Student: The surface this nanobody covers is mostly helical, with hydrophobic side chains set among charged ones. It belongs to a DUF3791 domain-containing protein from Phocaeicola.

Target: MLHRKLNTRGLDAFSESDEERMSKIIIFAYVSSTAVDMDYDIKDKMEWTIIFIREFGRKYGLSMKQAFNYLSRFKGIDFIDRHYDYVHTQSFASMVDDIAEYCHRHGGALV

Starting nanobody: EVQLVESGGGVVQPGGSLRLSCAASGFTISSSIMYWYRQAAGIERELIASIMSKGGTNYVDSVKGRFTISRDNSENTMYLQMNSLRAEDTGLYYCAALDLSGDEIFNLDDREYWGQGTLVTVSS

Predicted structure:
Amino acid sequence: MLHRKLNTRGLDAFSESDEERMSKIIIFAYVSSTAVDMDYDIKDKMEWTIIFIREFGRKYGLSMKQAFNYLSRFKGIDFIDRHYDYVHTQSFASMVDDIAEYCHRHGGALV
Amino acid sequence: EVQLVESGGGVVQPGGSLRLSCAASGFTISSSIMYWYRQAAGIERELIASIMSKGGTNYVDSVKGRFTISRDNSENTMYLQMNSLRAEDTGLYYCAALDLSGDEIFNLDDREYWGQGTLVTVSS
Repeated sequence: MLHRKLNTRGLDAFSESDEERMSKIIIFAYVSSTAVDMDYDIKDKMEWTIIFIREFGRKYGLSMKQAFNYLSRFKGIDFIDRHYDYVHTQSFASMVDDIAEYCHRHGGALV
Repeated sequence: EVQLVESGGGVVQPGGSLRLSCAASGFTISSSIMYWYRQAAGIERELIASIMSKGGTNYVDSVKGRFTISRDNSENTMYLQMNSLRAEDTGLYYCAALDLSGDEIFNLDDREYWGQGTLVTVSS
């Protein structure tokens, strides 16, 4: 079955400075995360998230930039950050499905 | 020149074991995410195991408890120990790496490296 077509227009507009900024935003967000009661290495959390974004993009035919922008806009990154204790124990494929549904509930077009 | 070279594939009976190796050159795996994909005939390539730079691991459900990913940073080599092999494990196994030593998440396509694959056949 062909993948659903997405409106990716706003997702393609990244510049090189936007790429650098987004990398720093991911690192900064996880380093600056507060009130987390976790034993996890922050670096492993960021790395898990990078793989997740990539696998999400693979499923929906999105570049890394497009996938990150979609996940950021529709609360997917926030979900990973808040629920990491659960999320990292699940397969990437399972989490792609669950988080796509979560993003959809928050206004995303992917189903 | 960056290279990933898989080895250790072969023919094994159901219930048997194999250990795959992925030797890396041209970059340091200690700062990289390393992972294994497998591709069976007629099926899309599947991510089956990953290991983070600090040691966190992740597996697809079909291999949990049977496969173990590990790395040896001093030898710049990643491994996949495969136990209790089944016919459905037959396929071409690729190691891959994502080199995170740079600053930019969106240049990662240029920093993703793939091996040529090693064939695992579980004869029933």

Tutor: The structures and binding effects are all predictions, not measurements, and may be mistaken. Each round is built on, and compared with, the best design so far.

Student: What about S to R at position 50 and Y to R at position 59, in the binder's CDR2? The serine grazes target I51 and F92, the tyrosine target S91.

Tutor: Computed binding drops sharply, and no reliable pose emerges. Arginine may fit poorly beside those hydrophobic residues, though either replacement could be responsible.

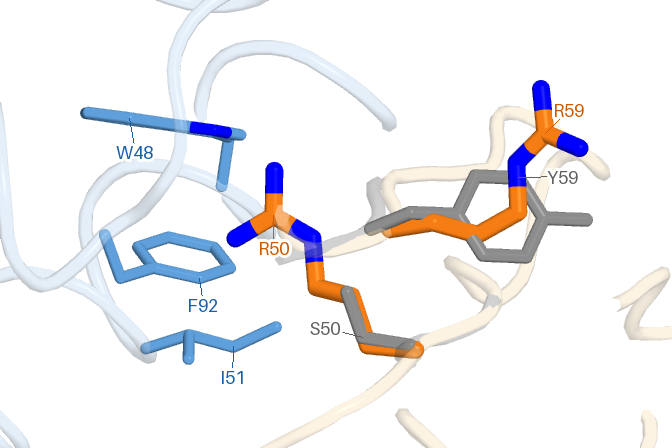
Arginines 50 and 59 overlaid on the earlier pose near target I51 and F92, with old side chains gray, new ones orange and target residues blue. Dashes in these pictures mark polar contacts in a single prediction; some don't hold up in repeat predictions, and the text doesn't count them.

Student: And I to K at position 33, in CDR1, with M to Y at position 52, in CDR2? Both old residues contact target E47 and I51, and the methionine also reaches D44 and W48.

Tutor: The predicted effect is strongly negative. The binder cannot be placed with confidence, perhaps because of buried charge or a crowded ring.

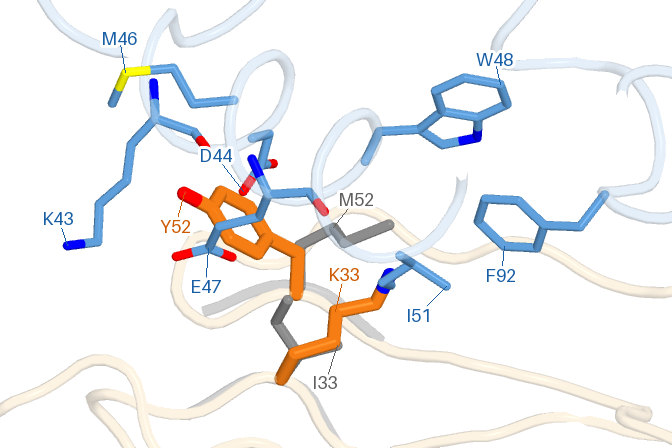
Replacements K33 and Y52 on the earlier pose, near target E47, W48 and I51.

Student: Suppose I to K at position 33 comes with D to N at position 103, in CDR3, where the backbone hydrogen-bonds to target S23?

Tutor: Computed binding again falls steeply, without a dependable pose. Suspicion falls on the shared lysine, but it is not tested alone.

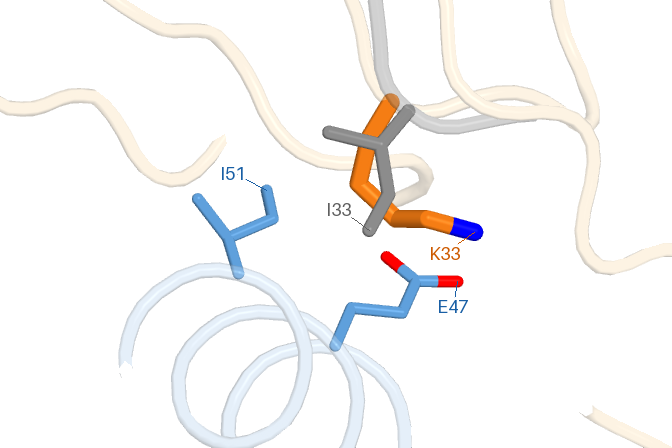
Replacement K33 beside target E47 and I51.

Student: What of G to Y at position 55? This CDR2 glycine has no steady target contact.

Tutor: It is predicted to impair binding and leaves the pose uncertain. Contacts don't explain this; the loop may need glycine's flexibility or small size.

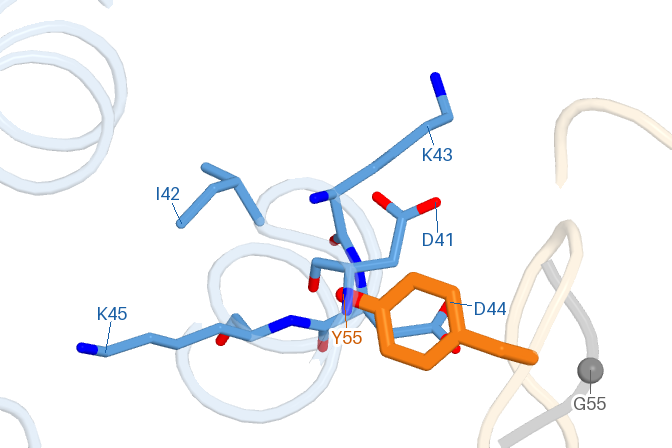
Replacement Y55 on the earlier pose, near target K43 and D44.

Student: How about S to L at position 50, lightly touching target I51 and F92, plus Y to R at position 59, by target S91?

Tutor: Computed binding goes down, with no trustworthy pose. The loss is smaller than with arginine at both positions, so leucine seems less disruptive beside this hydrophobic patch.

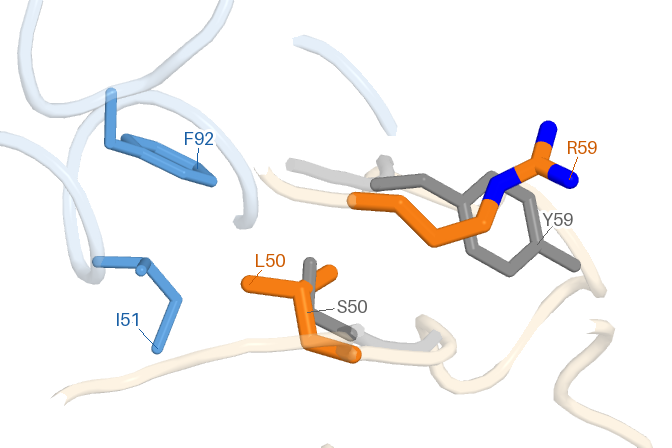
Replacements L50 and R59 with target I51 and F92.

Student: Still on the starting design, what does M to Q at position 52 do? Methionine lies against target D44, E47, W48 and I51.

Tutor: Computed binding rises greatly, and this becomes the best design so far. Glutamine hydrogen-bonds to the backbone of target D44 and still contacts E47, so a polar tip of similar reach probably suits the spot. Elsewhere, binder D109 gains a hydrogen bond to the backbone of target M64, while contacts with target T89 and S23 are lost.

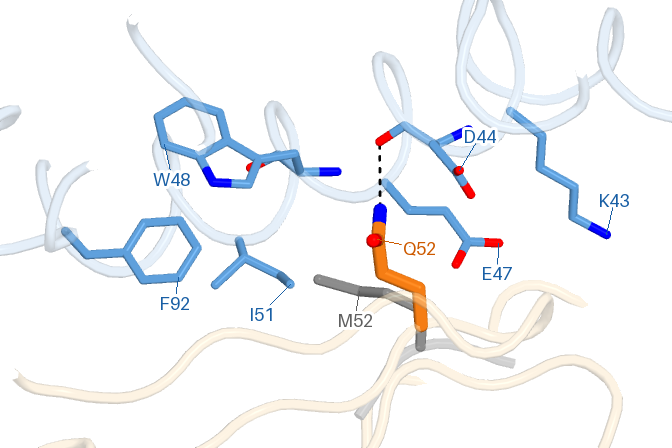
Replacement Q52 among target D44, E47, W48 and I51.

Student: Next is Y to H at position 35, in CDR1, with D to T at position 109, in CDR3. The tyrosine rests on target I51 and R54, and the aspartate holds target M64.

Tutor: The pair is predicted to impair binding severely, and no clear pose remains. The smaller ring or the loss of aspartate's hydrogen bond could be the cause.

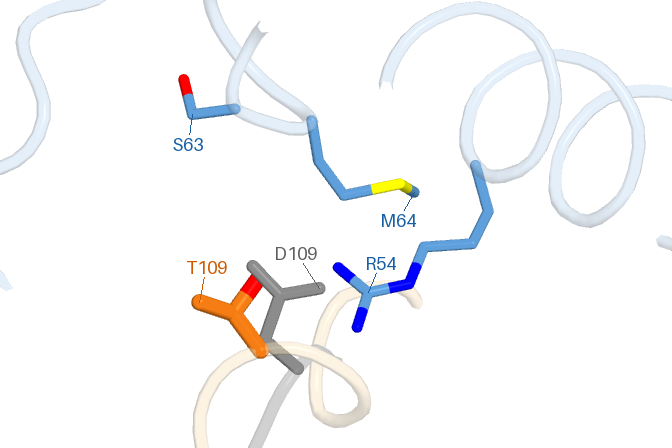
Replacement T109 near target R54, S63 and M64.

Student: In CDR2, what about K to S at position 54 and N to Y at position 58? Lysine brushes target K43, D44 and E47; asparagine bonds to target H88's backbone and contacts F92.

Tutor: The predicted effect is positive, and both are kept. Serine touches target K43 and hydrogen-bonds to D44, while tyrosine lies against S91 and F92. Less positive charge near target K43 and added aromatic packing may each contribute.

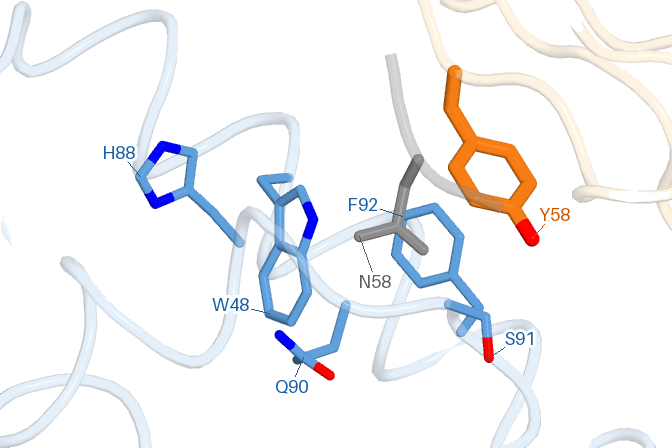
Replacement Y58 beside target H88, S91 and F92.

Student: And S to T at position 53 with G to R at position 56, in the same loop? Serine hydrogen-bonds to target E47 through backbone and side chain; glycine has no stable partner.

Tutor: Computed binding goes up, so both carry forward. Threonine keeps both bonds and adds packing against target E47. Arginine contacts target D44 and H88 and hydrogen-bonds to Y84 and H88. The wider coverage plausibly helps, but the credit cannot be divided.

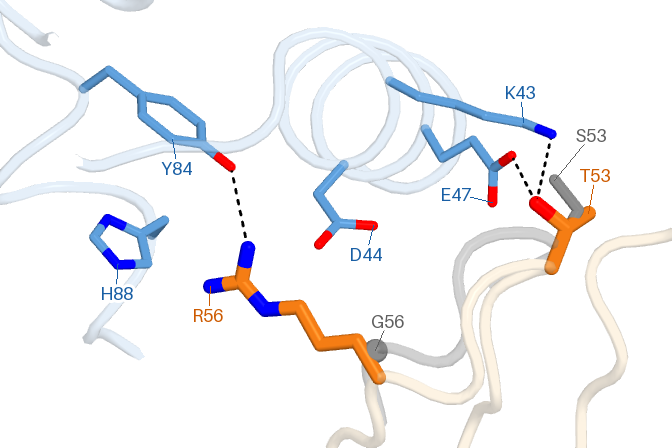
Replacements T53 and R56 with target D44, E47, Y84 and H88.

Student: What happens with D to E at position 103? By now this aspartate has no steady contact.

Tutor: Computed binding is essentially unchanged, and aspartate stays. Glutamate finds no partner either, which probably explains why.

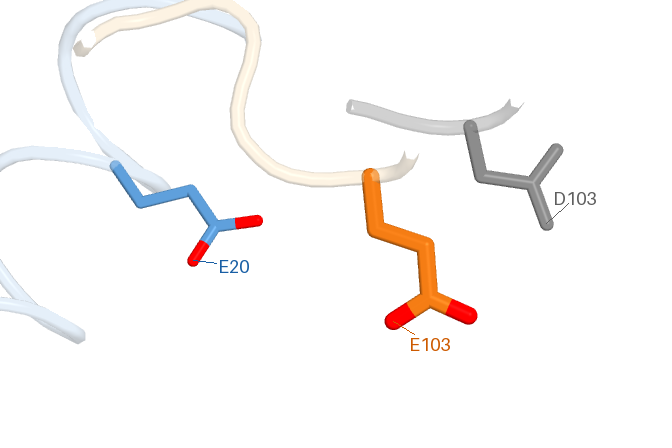
Replacement E103 with target E20.

Student: And F to G at position 106, in CDR3? The ring sits against target E19, M22 and S23.

Tutor: The predicted effect is neutral, and phenylalanine is retained. Glycine only skims target S23, so the ring's contacts apparently add little.

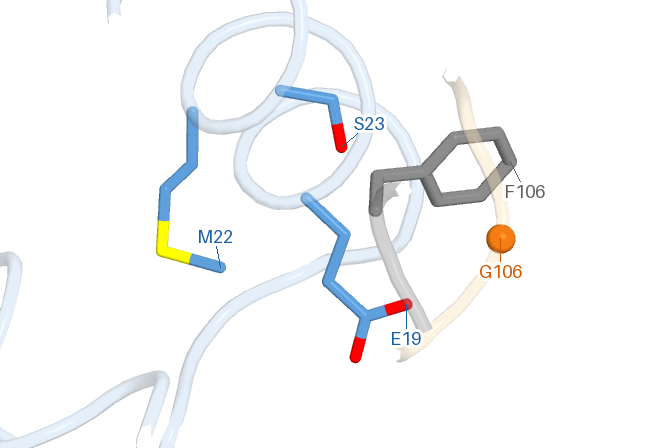
Replacement G106 near target E19, M22 and S23.

Student: What about I to M at position 33 with S to E at position 50? Isoleucine meets target E47, I50 and I51, while serine just reaches I51.

Tutor: Computed binding goes far down, with no credible pose. Methionine may fit less snugly, or glutamate may bury a charge against hydrophobic surface.

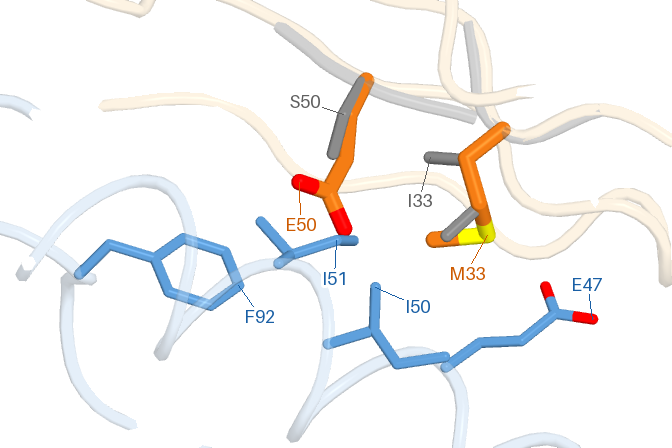
Replacements M33 and E50 on the earlier pose, near target E47, I50, I51 and F92.

Student: How does T to K at position 53 fare? Threonine packs against target E47 and bonds to it through backbone and side chain.

Tutor: The predicted effect is negative. Lysine preserves the packing and backbone bond but loses the side-chain bond. A short hydroxyl seems to serve target E47 better than an opposite charge on a long arm.

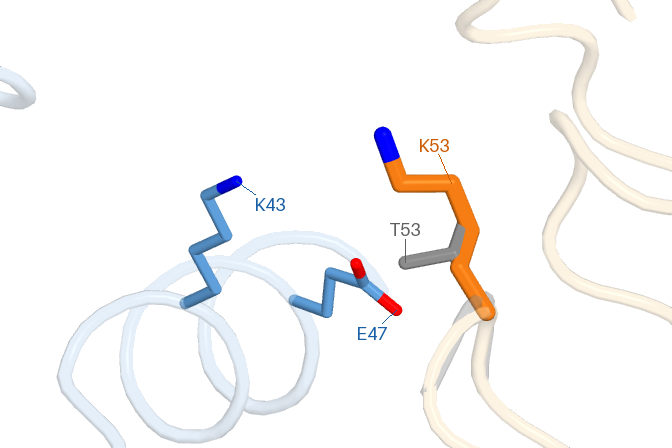
Replacement K53 beside target K43 and E47.

Student: Consider Q to S at position 52 with E to A at position 112, in CDR3. Glutamine bonds to target D44 and contacts E47 and I51; glutamate forms a salt bridge with target R54.

Tutor: Together they are predicted to impair binding greatly, leaving the pose unresolved. Serine is probably too short and alanine cannot form the bridge, though their shares are unknown.

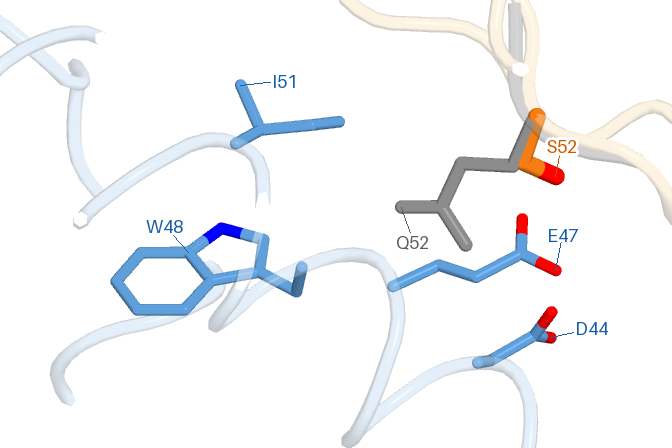
Replacement S52 on the earlier pose, near target D44, E47 and I51.

Student: What of R to Y at position 56 and F to Y at position 106? Arginine engages target D44, Y84 and H88, and phenylalanine target E19, M22 and S23.

Tutor: Computed binding holds about level, and neither is adopted. Binder Y56 contacts only target D44, while binder Y106 bonds through its backbone to target S23. Binder Q52 also gains a bond to target W48's backbone. Gains may offset losses, or arginine's bonds may be dispensable.

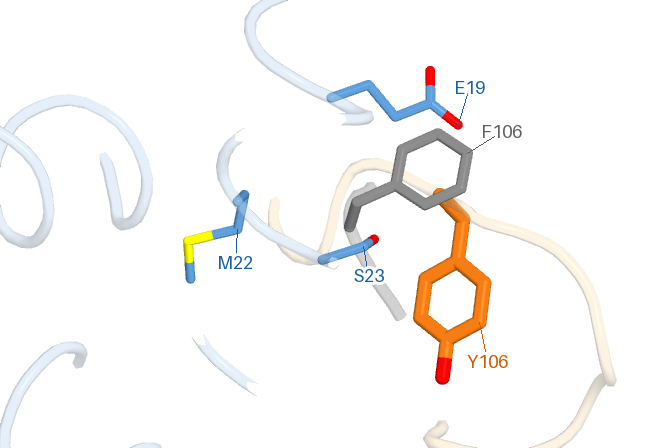
Replacement Y106 beside target E19, M22 and S23.

Student: And F to R at position 106, from those same contacts, with D to Y at position 109? Aspartate touches target S63 and M64 and bonds to the backbone of M64 and K65.

Tutor: The predicted effect is heavily negative. Arginine has no steady partner, tyrosine moves to target M22 and I26, and binder L98 and L108 leave target M64. Since position 106 tolerates glycine, losing the aspartate anchor seems the likelier cause, although arginine could also do harm.

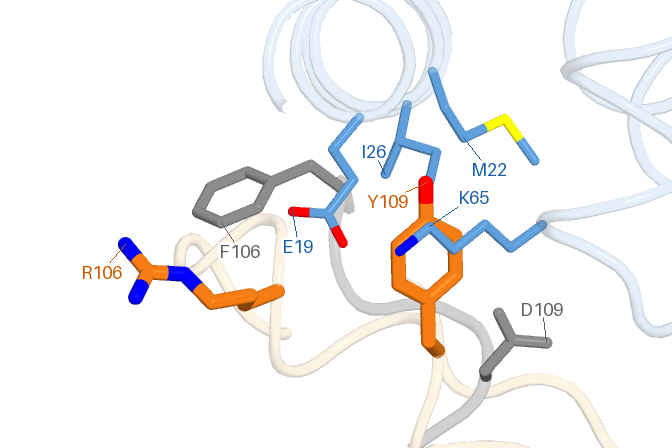
Replacements R106 and Y109 near target E19, M22, I26 and K65, with the old binder laid onto the new pose.

Student: Which design comes out best overall?

Tutor: The one carrying Q52, T53, S54, R56 and Y58, all in CDR2. Its computed binding is far above that of the start.

Its sequence: EVQLVESGGGVVQPGGSLRLSCAASGFTISSSIMYWYRQAAGIERELIASIQTSGRTYYVDSVKGRFTISRDNSENTMYLQMNSLRAEDTGLYYCAALDLSGDEIFNLDDREYWGQGTLVTVSS

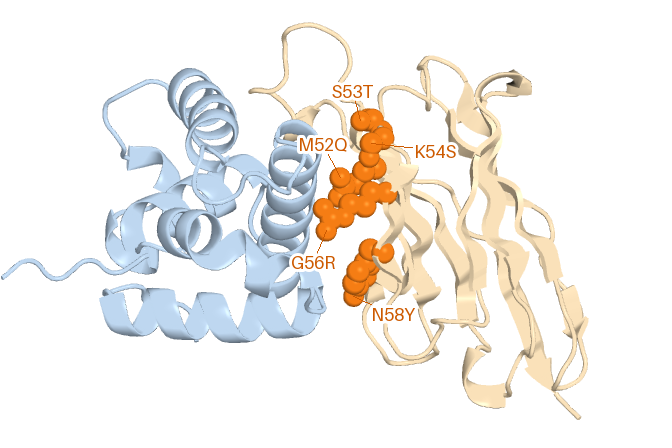
The whole final complex, with the target pale blue, the binder pale orange and side chains that differ from the start as orange spheres.

Student: So what does this target want from a binder?

Tutor: The predictions favor hydrogen-bonding side chains facing target D44 and E47: glutamine at binder position 52, the clearest single gain, and small hydroxyl residues at 53 and 54. They also favor a large residue at 56 and an aromatic ring at 58 against target F92, although the replacements at these four positions arrive in pairs.

Around that core, the favored design keeps binder I33 and Y35 on target I51, binder Y37 and L47 on target E55, binder D109 on the backbone of target M64 and K65, and binder E112 paired with target R54. Support for these comes from modelled contacts or paired replacements. Binder positions 103 and 106 look more forgiving.

The predictions argue against tyrosine at 55 and lysine at 53 and, less directly, against charge at 33 or 50 and giving up the acidic side chains at 109 and 112.